User: The target is a dinitrogenase iron-molybdenum cofactor biosynthesis protein from Lachnospiraceae: MIIAVPYENKQVYQHFGKTETFKIYEASDGRIAAEEILSTNGHGHGELVGILKERRVSVVICGGIGTGAQNSLTQNGIQFFGGVIGEADKAVEDYLLNQLKYDSNVKCDHHHEEGHHEKGHAHSCTSH

The starting antibody Fv, numbered sequentially along each chain, is: VH: QVQLQQSGAELVKPGASVKLSCKASGYDFTKYVIYWVKQRPGQGLEWIGEIGPKNGDTNFNEKFKSKATLTVDKSSSTAYMQLSSLTSEDSAVYYCTRALYMAYWGQGTLVTVSA VL: DIQMTQSPASLSVSVGETVTITCRASENIDNDLAWYQQKQGKSPQLLVYAAAFLADGVPSRFSGSGSGTQYSLKINSLQSEDFGSYYCQHSDGLPYTFGGGTKLEIK

Computed backbone of the complex, before any changes:
């Protein structure tokens, strides 16, 4: 399987829609077979899921991720795990061990303050 | 530019051992598993096994587990495969190749086992 | 082990023809399938990965398709440089295994 992580300085980059790089992992039988840096080449936020689809990414491990990107990943059959913080390699290793800590309720690509804003968040939760 | 440069052809006697090398360049050697593949003359491809160059972890096709030993030297960016107790069945071209998807292949090393 | 059954074993065809090579896996491999071309005396070269995606520099006359246990490589309008051997390979778990190969000969 191919796992992608928004990536900067060995860390899970916290803004999926603004990432300039992904770290790509090929994994098989619970081990990492390859690690590769994939540049987004400055392409806009709406094109990122297309880039991941072209690379046959099946899993995304990320921090903040806007509703539009979440829907696009789901529509393209790409599973995602949001709210992840820390080193990218460790997050992937934890995922392969079924030990990844993630937030199933992630809604935006910025850190959540107390309470969800109850107004319509269609655009306020996108990373742009 | 990614390159996998393999050692030269080997002519060896039955019962001997041989050690093949695969020198990598143009990329971070520790980031990609090296695979080894066998091709007997006029025949198809067989996956022998793999080695992770960061920590030296290996996985083998069970058929080759007692035949092949895989090692790496990180300082020279070189992967090695030793073949032991050679027979005529071991006469083949041996390739090293790199993840992802085995996109990069060495030129192959011909091993000929002859009395 | 997942077994890969490739057919046909050989073909003799003319330039400009369209060919299809098939590969059957003994169990579902979730599109973790690659196709390789090997010209006489050369190393294999990756043509298709993940069942359907062309490797860099591969001409668009090549295409991969399939899912589950059945996969195909299609070559439209065969060129003289396309002769050689073709192999499928799964990567849906260890050990990786190859199909038996298809030798493509040009009349």
């Amino acid at each position: 399987m191919i796992i992608a992580v928004p990536y900067e300085n060995k860390q899970v980059y916290q803004h999926f829609g603004k990432t300039e790089t992904f770290k790509i992992y090929e994994a098989s039988d619970g081990r990492i077979a390859a690690e590769e840096i994939l540049s987004t080449n400055g392409h806009g936020h709406g094109e990122l899921v297309g880039i991941l689809k072209e690379r046959r990414v099946s899993v995304v491990i990320c921090g903040g991720i806007g509703t539009g990107a979440q829907n696009s990943l789901t529509q393209n059959g790409i599973q995602f795990f949001g709210g992840v913080i820390g080193e990218a390699d460790k997050a992937v290793e934890d995922y392969l061990l079924n030990q990844l800590k993630y937030d199933s309720n992630v809604k935006c690509d910025h850190h959540h303050e107390e309470g969800h804003h109850e107004k319509g968040h269609a655009h306020s939760c996108t990373s742009h | 530019q990614v390159q996998l440069q393999q050692s030269g052809a080997e002519l060896v006697k039955p019962g001997a051992s041989v050690k093949l090398s695969c020198k990598a360049s143009g990329y971070d050697f520790t980031k990609y598993v090296i695979y080894w593949v066998k091709q007997r003359p006029g025949q198809g491809l067989e996956w022998i096994g793999e080695i992770g160059p960061k920590n030296g972890d290996t996985n083998f096709n069970e058929k080759f587990k007692s035949k092949a030993t895989l090692t790496v030297d990180k300082s020279s960016s070189t992967a090695y495969m030793q073949l032991s107790s050679l027979t005529s069945e071991d006469s083949a071209v041996y390739y090293c190749t790199r993840a992802l998807y085995m996109a990069y292949w060495g030129q192959g090393t011909l091993v000929t086992v002859s009395a | 082990d997942i077994q890969m059954t490739q057919s046909p074993a050989s073909l003799s065809v003319s330039v400009g023809e369209t060919v299809t090579i098939t590969c059957r896996a003994s169990e579902n491999i979730d599109n973790d399938l690659a196709w390789y071309q090997q010209k006489q005396g050369k190393s294999p070269q990756l043509l298709v990965y993940a069942a359907a995606f062309l490797a860099d520099g591969v001409p668009s006359r090549f295409s991969g398709s399939g899912s589950g246990t059945q996969y195909s490589l299609k070559i439209n309008s065969l060129q003289s440089e396309d002769f050689g051997s073709y192999y499928c390979q799964h990567s849906d778990g260890l050990p990786y295994t190859f199909g038996g190969g298809t030798k493509l000969e040009i009349k």

Where do they meet?

Reply: Mainly along the target's strands. Heavy-chain Lys31 and Val33 form backbone hydrogen bonds with target Glu35 and Ala33, while the light chain reaches target Asp29 and Arg56. All structures and binding effects here come from computation, not measurement. Each candidate is compared with the template, the best design so far.

User: What about heavy-chain G52R and D57N with light-chain Y96F? Gly52 and Asp57 make no lasting contact, and Tyr96 grazes target Glu26 and Ser28.

Reply: This candidate is predicted to bind much more tightly and becomes the template. Arg52 packs against target Ile32 and, like heavy-chain Lys54 now, forms a salt bridge with target Glu35. Asn57 stays clear, and Phe96 brushes target Arg31. The charge pairing plausibly helps, though no edit is isolated.

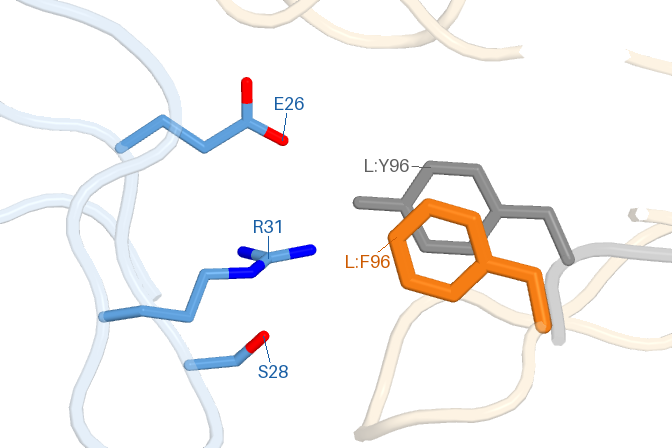
Light-chain Y96F near target Glu26, Ser28 and Arg31, with the old side chain gray, the new one orange and target residues blue. Each close-up shows one of several predicted models, with close polar atoms joined by dashes; a bond that most other predictions lack is treated as absent in the text.

User: And light-chain A50G with F96N? Ala50 has no steady contact, and Phe96 only skims target Arg31.

Reply: By the model, it is far less likely to bind, and no reliable pose emerges. Such sparse contacts don't explain that; Phe96 may support the antibody's own packing.

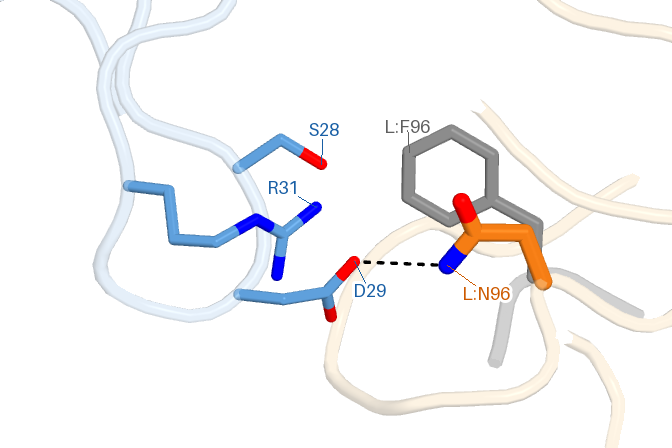
Light-chain F96N near target Ser28, Asp29 and Arg31.

User: Take heavy-chain Y101L with light-chain L94M. Tyr101 rests on target Ile2; Leu94 lies against target Asp29 and Arg31, with a backbone hydrogen bond to Asp29.

Reply: Predicted binding is weaker. Leu101 hydrogen-bonds through its backbone to target Glu26 but leaves Ile2, and Met94 keeps Asp29 but loses Arg31. Either loss of packing could matter.

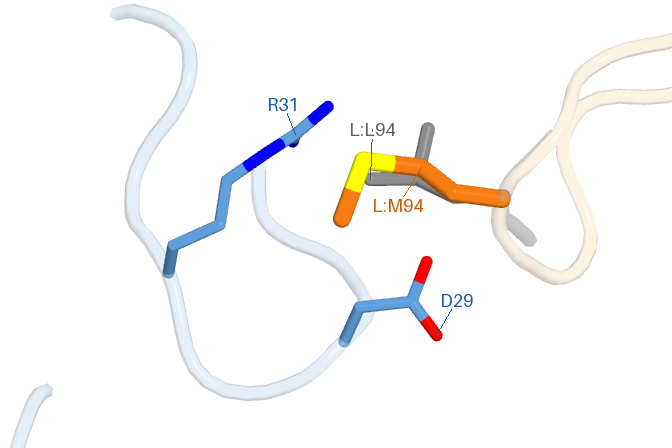
Light-chain L94M beside target Asp29 and Arg31.

User: How about heavy-chain L100M with light-chain L94Q? Leu100 touches target Glu26 and Ala34, and Leu94 target Asp29 and Arg31.

Reply: The pair is predicted to bind more weakly. Met100 additionally reaches target Ile24 and Glu36, but Gln94 loses the hydrogen bond and the Arg31 contact, perhaps outweighing that gain.

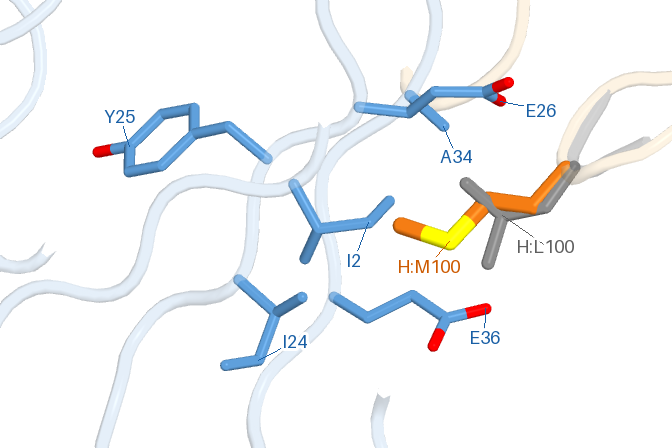
Heavy-chain L100M among target Ile2, Ile24, Glu26, Ala34 and Glu36.

User: Heavy-chain L100V alone, at that spot against target Glu26 and Ala34?

Reply: The model makes binding much less likely and gives no trustworthy pose. Valine, shorter and branched near the backbone, probably cannot fill the space.

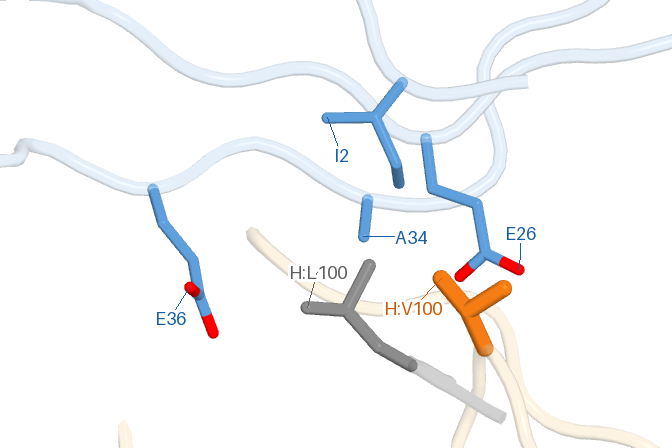
Heavy-chain L100V, laid onto the template's pose, near target Ile2, Glu26, Ala34 and Glu36.

User: And heavy-chain L100F, replacing the same leucine?

Reply: It is predicted to bind far more tightly and takes over as template. Phe100 keeps target Glu26 and Ala34, adds Ile2, Ile24 and Glu36, and makes a backbone hydrogen bond to Glu26. Its flat, nonpolar ring seems to fit this partly hydrophobic patch.

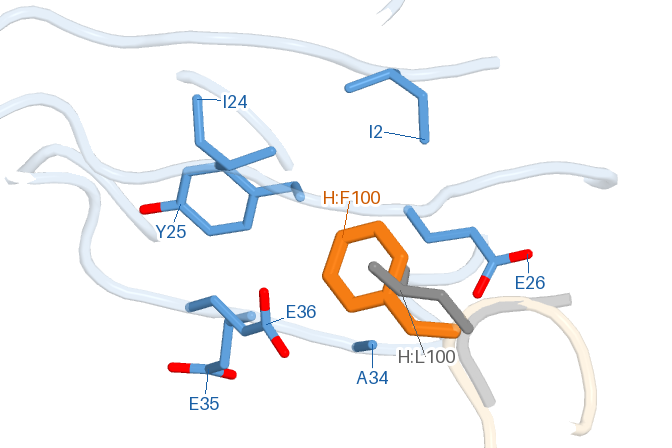
Heavy-chain L100F among target Ile2, Ile24, Glu26, Ala34 and Glu36.

User: What of heavy-chain R52F with F100Y? Arg52 contacts target Ile32 and Glu35, and Phe100 covers the patch around target Ile24.

Reply: Binding becomes far less likely, by the model, with no dependable pose. Phe52 cannot form a salt bridge, and Tyr100's hydroxyl may be awkward to bury.

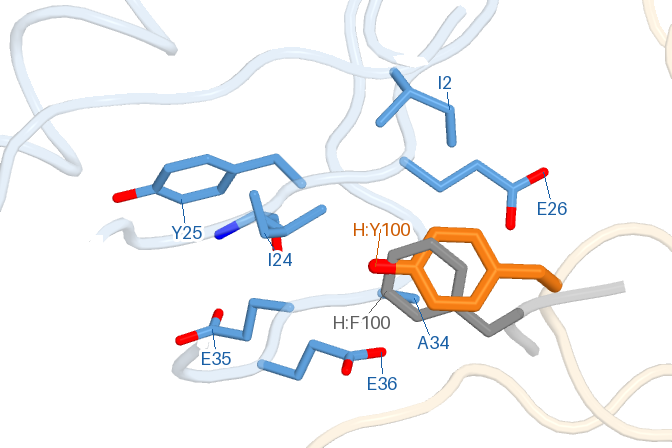
Heavy-chain F100Y near target Ile2, Ile24, Glu26 and Ala34.

User: Consider heavy-chain A99V with light-chain L94M. Ala99 sits on target Ala33, and Leu94 on target Asp29 and Arg31.

Reply: Much weaker binding is predicted. Val99 adds target Glu26, but Met94 again loses Arg31, and heavy-chain Arg52 leaves target Ile32. Valine's bulk may shift the fit, though Met94 could share the blame.

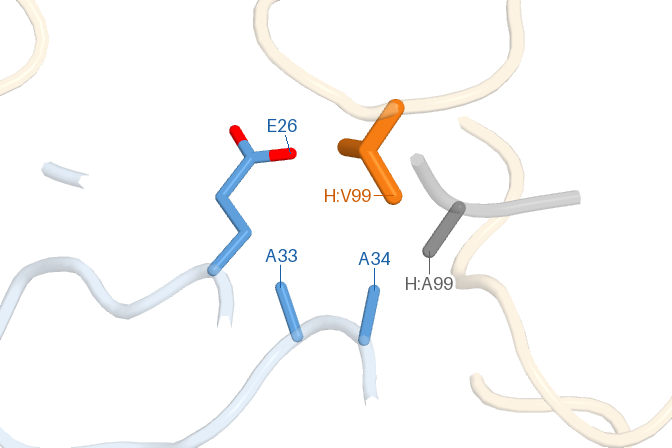
Heavy-chain A99V beside target Glu26, Ala33 and Ala34.

User: Heavy-chain R52V with light-chain F96Y? Arg52 lies on target Ile32 and pairs with Glu35, while Phe96 grazes target Arg31.

Reply: This candidate is predicted to bind more weakly. Tyr96 hydrogen-bonds to Arg31, but Val52 makes no lasting contact, and heavy-chain Lys54 loses salt bridges to target Glu35 and Asp89. The lost charge pairs are the likelier cause.

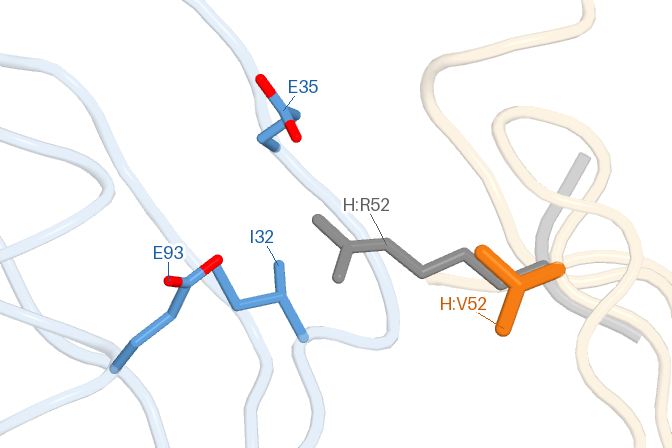
Heavy-chain R52V near target Ile32, Glu35 and Glu93.

User: Suppose heavy-chain R52Y and F100L join light-chain L94G. The old residues hold target Glu35, the Ile24 patch and Asp29, respectively.

Reply: By the model, the result is much less likely to bind, and its pose is uncertain. Removing a charge and shrinking two hydrophobic side chains probably loosens several anchors together.

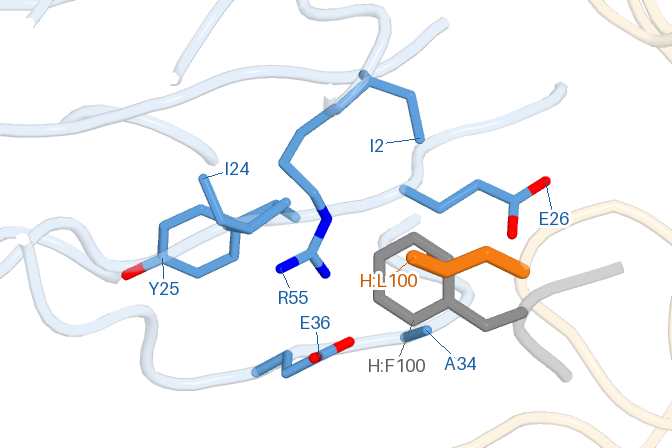
Heavy-chain F100L near target Ile2, Ile24, Glu26 and Ala34.

User: What about heavy-chain Y32E with light-chain L94I? Tyr32 packs against target Ala34 and Glu36, hydrogen-bonding to the latter; Leu94 touches target Asp29 and Arg31.

Reply: The modelled likelihood of binding falls sharply, and no convincing pose appears. Glu32 would put negative charge beside target Glu35 and Glu36, likely repelling them. Ile94's share is unknown.

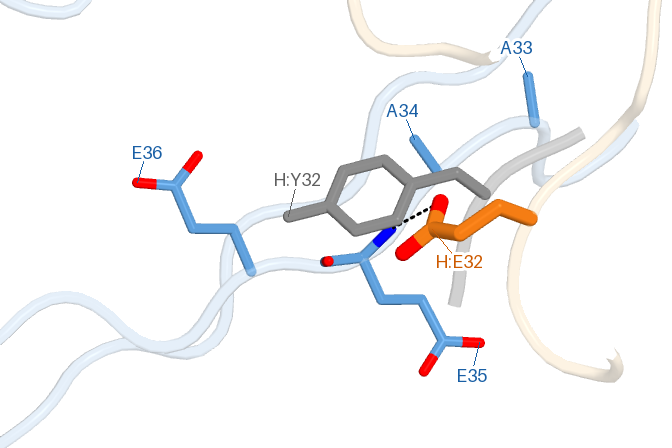
Heavy-chain Y32E near target Ala34, Glu35 and Glu36.

User: And light-chain D32E with G93V? Asp32 has no steady contact, and Gly93 just brushes target Ser28 and Asp29.

Reply: Tighter binding is predicted, so this becomes the template. Glu32 hydrogen-bonds to the backbone of target Met1, Val93 packs against target Asp29, and light-chain Tyr49 now leans on target Arg56. Both longer side chains appear to close gaps, though their effects aren't separated.

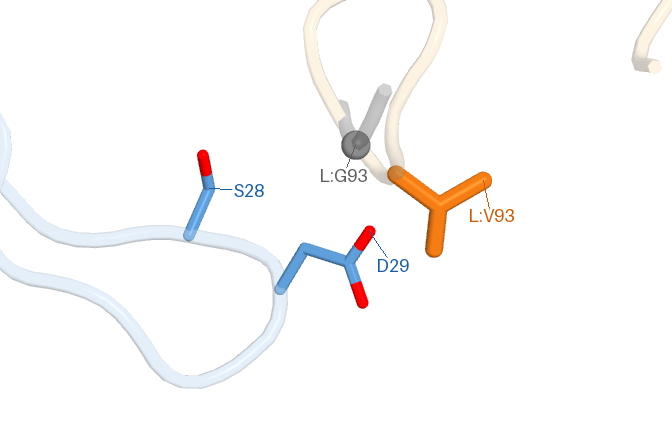
Light-chain G93V beside target Ser28 and Asp29.

User: Heavy-chain A99P, where alanine rests on target Ala33?

Reply: Predicted binding is about the same, and the template stays. Pro99 adds target Ala34, but heavy-chain Phe100 loses its hydrogen bond to target Glu26 and Tyr101 leaves target Ile2. Gains and losses may cancel.

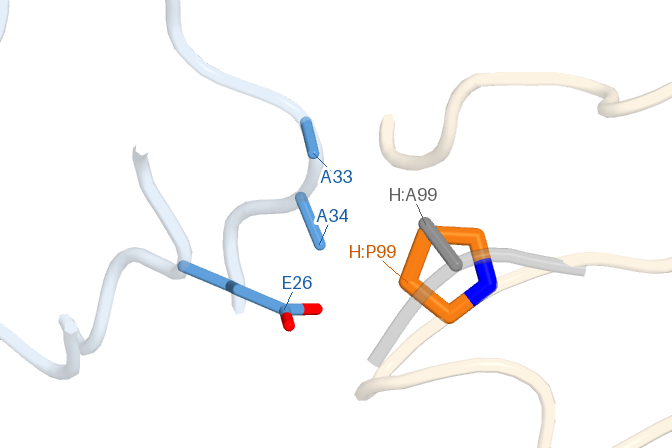
Heavy-chain A99P beside target Glu26, Ala33 and Ala34.

User: How about heavy-chain Y32H and F100W with light-chain L94Y? The old residues contact target Ala34 and Glu36, the Ile24 patch, and Asp29 and Arg31, respectively.

Reply: It is predicted to bind far more weakly. Yet His32 keeps tyrosine's contacts, Trp100 adds target Tyr25 and Glu35, and Tyr94 hydrogen-bonds to target Arg31. Heavy-chain Arg52 does leave target Ile32, but the contacts hardly explain so large a drop.

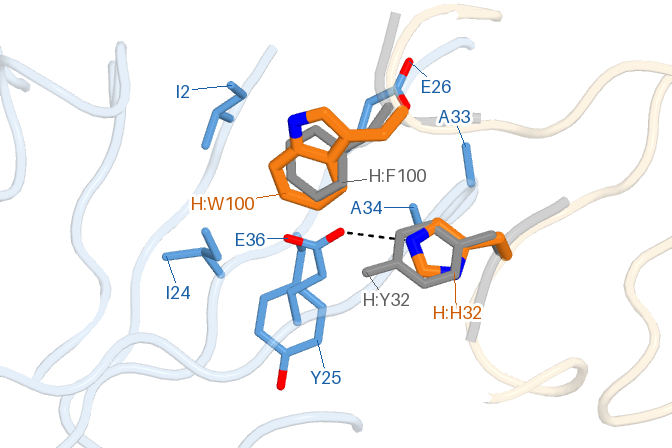
Heavy-chain F100W and Y32H among target Ile2, Ile24, Glu26, Ala34 and Glu36.

User: Light-chain E32F with Y49N? Glu32 hydrogen-bonds to target Met1's backbone, and framework Tyr49 packs against and hydrogen-bonds to target Arg56.

Reply: The model finds it less likely to bind. Asn49 keeps both Arg56 interactions, whereas Phe32 touches Met1 without a hydrogen bond, and heavy-chain Phe100 loses its bond to target Glu26. Those missing bonds may be responsible.

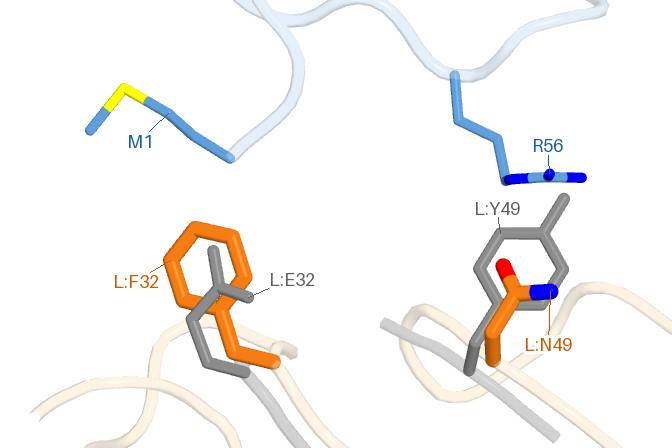
Light-chain Y49N and E32F near target Arg56 and Met1.

User: And heavy-chain V33I with R98M? Val33 packs against target Ala33 and pairs with its backbone; Arg98 skims target Glu36.

Reply: This one is predicted to bind much more weakly. Ile33 keeps those contacts and adds target Arg31, while Met98 makes no lasting contact. Heavy-chain Arg52, Lys54 and Ala99 each lose an interaction, suggesting that added bulk or the missing charge unsettles the loops.

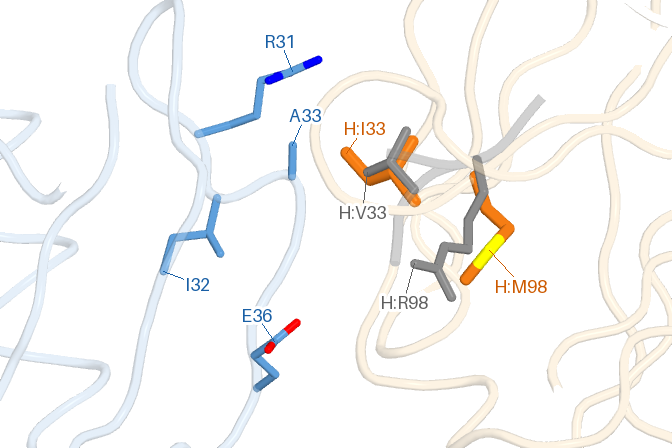
Heavy-chain V33I and R98M near target Arg31, Ile32, Ala33 and Glu36.

User: Which design is best overall?

Reply: The template carrying heavy-chain G52R, D57N and L100F with light-chain D32E, G93V and Y96F. It is predicted to bind far more tightly than the start, with a confidently modelled interface: VH: QVQLQQSGAELVKPGASVKLSCKASGYDFTKYVIYWVKQRPGQGLEWIGEIRPKNGNTNFNEKFKSKATLTVDKSSSTAYMQLSSLTSEDSAVYYCTRAFYMAYWGQGTLVTVSA VL: DIQMTQSPASLSVSVGETVTITCRASENIDNELAWYQQKQGKSPQLLVYAAAFLADGVPSRFSGSGSGTQYSLKINSLQSEDFGSYYCQHSDVLPFTFGGGTKLEIK

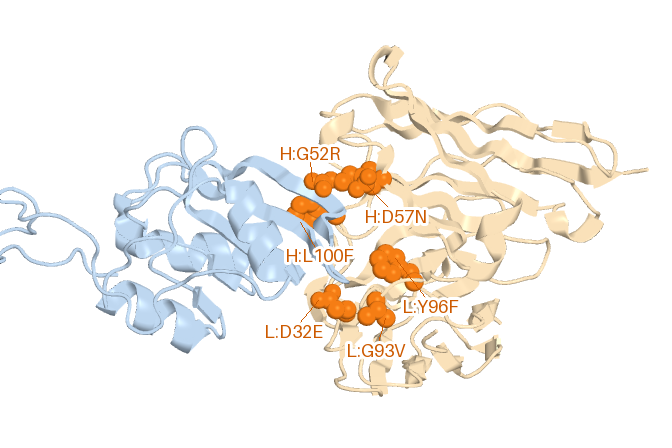
The whole final complex, with the target pale blue, the binder pale orange and side chains that differ from the start as orange spheres.

User: What does this target want from a binder?

Reply: The predictions most clearly favor phenylalanine at heavy-chain 100, over target Ile2, Ile24 and Ala34. They also favor backbone pairing through heavy-chain Lys31 and Val33, Tyr32 against target Glu36, and positive Arg52 and Lys54 facing target Glu35. Heavy-chain 99 suits alanine or proline.

On the light chain, they favor Glu32 reaching target Met1, Val93 and Leu94 against target Asp29, and Phe96 retained.

They argue against valine at heavy-chain 100 and, less certainly because those edits come in combinations, against acid at heavy-chain 32, losing Arg52 or Arg98, or replacing light-chain Leu94. Extra contacts alone do not ensure tighter predicted binding.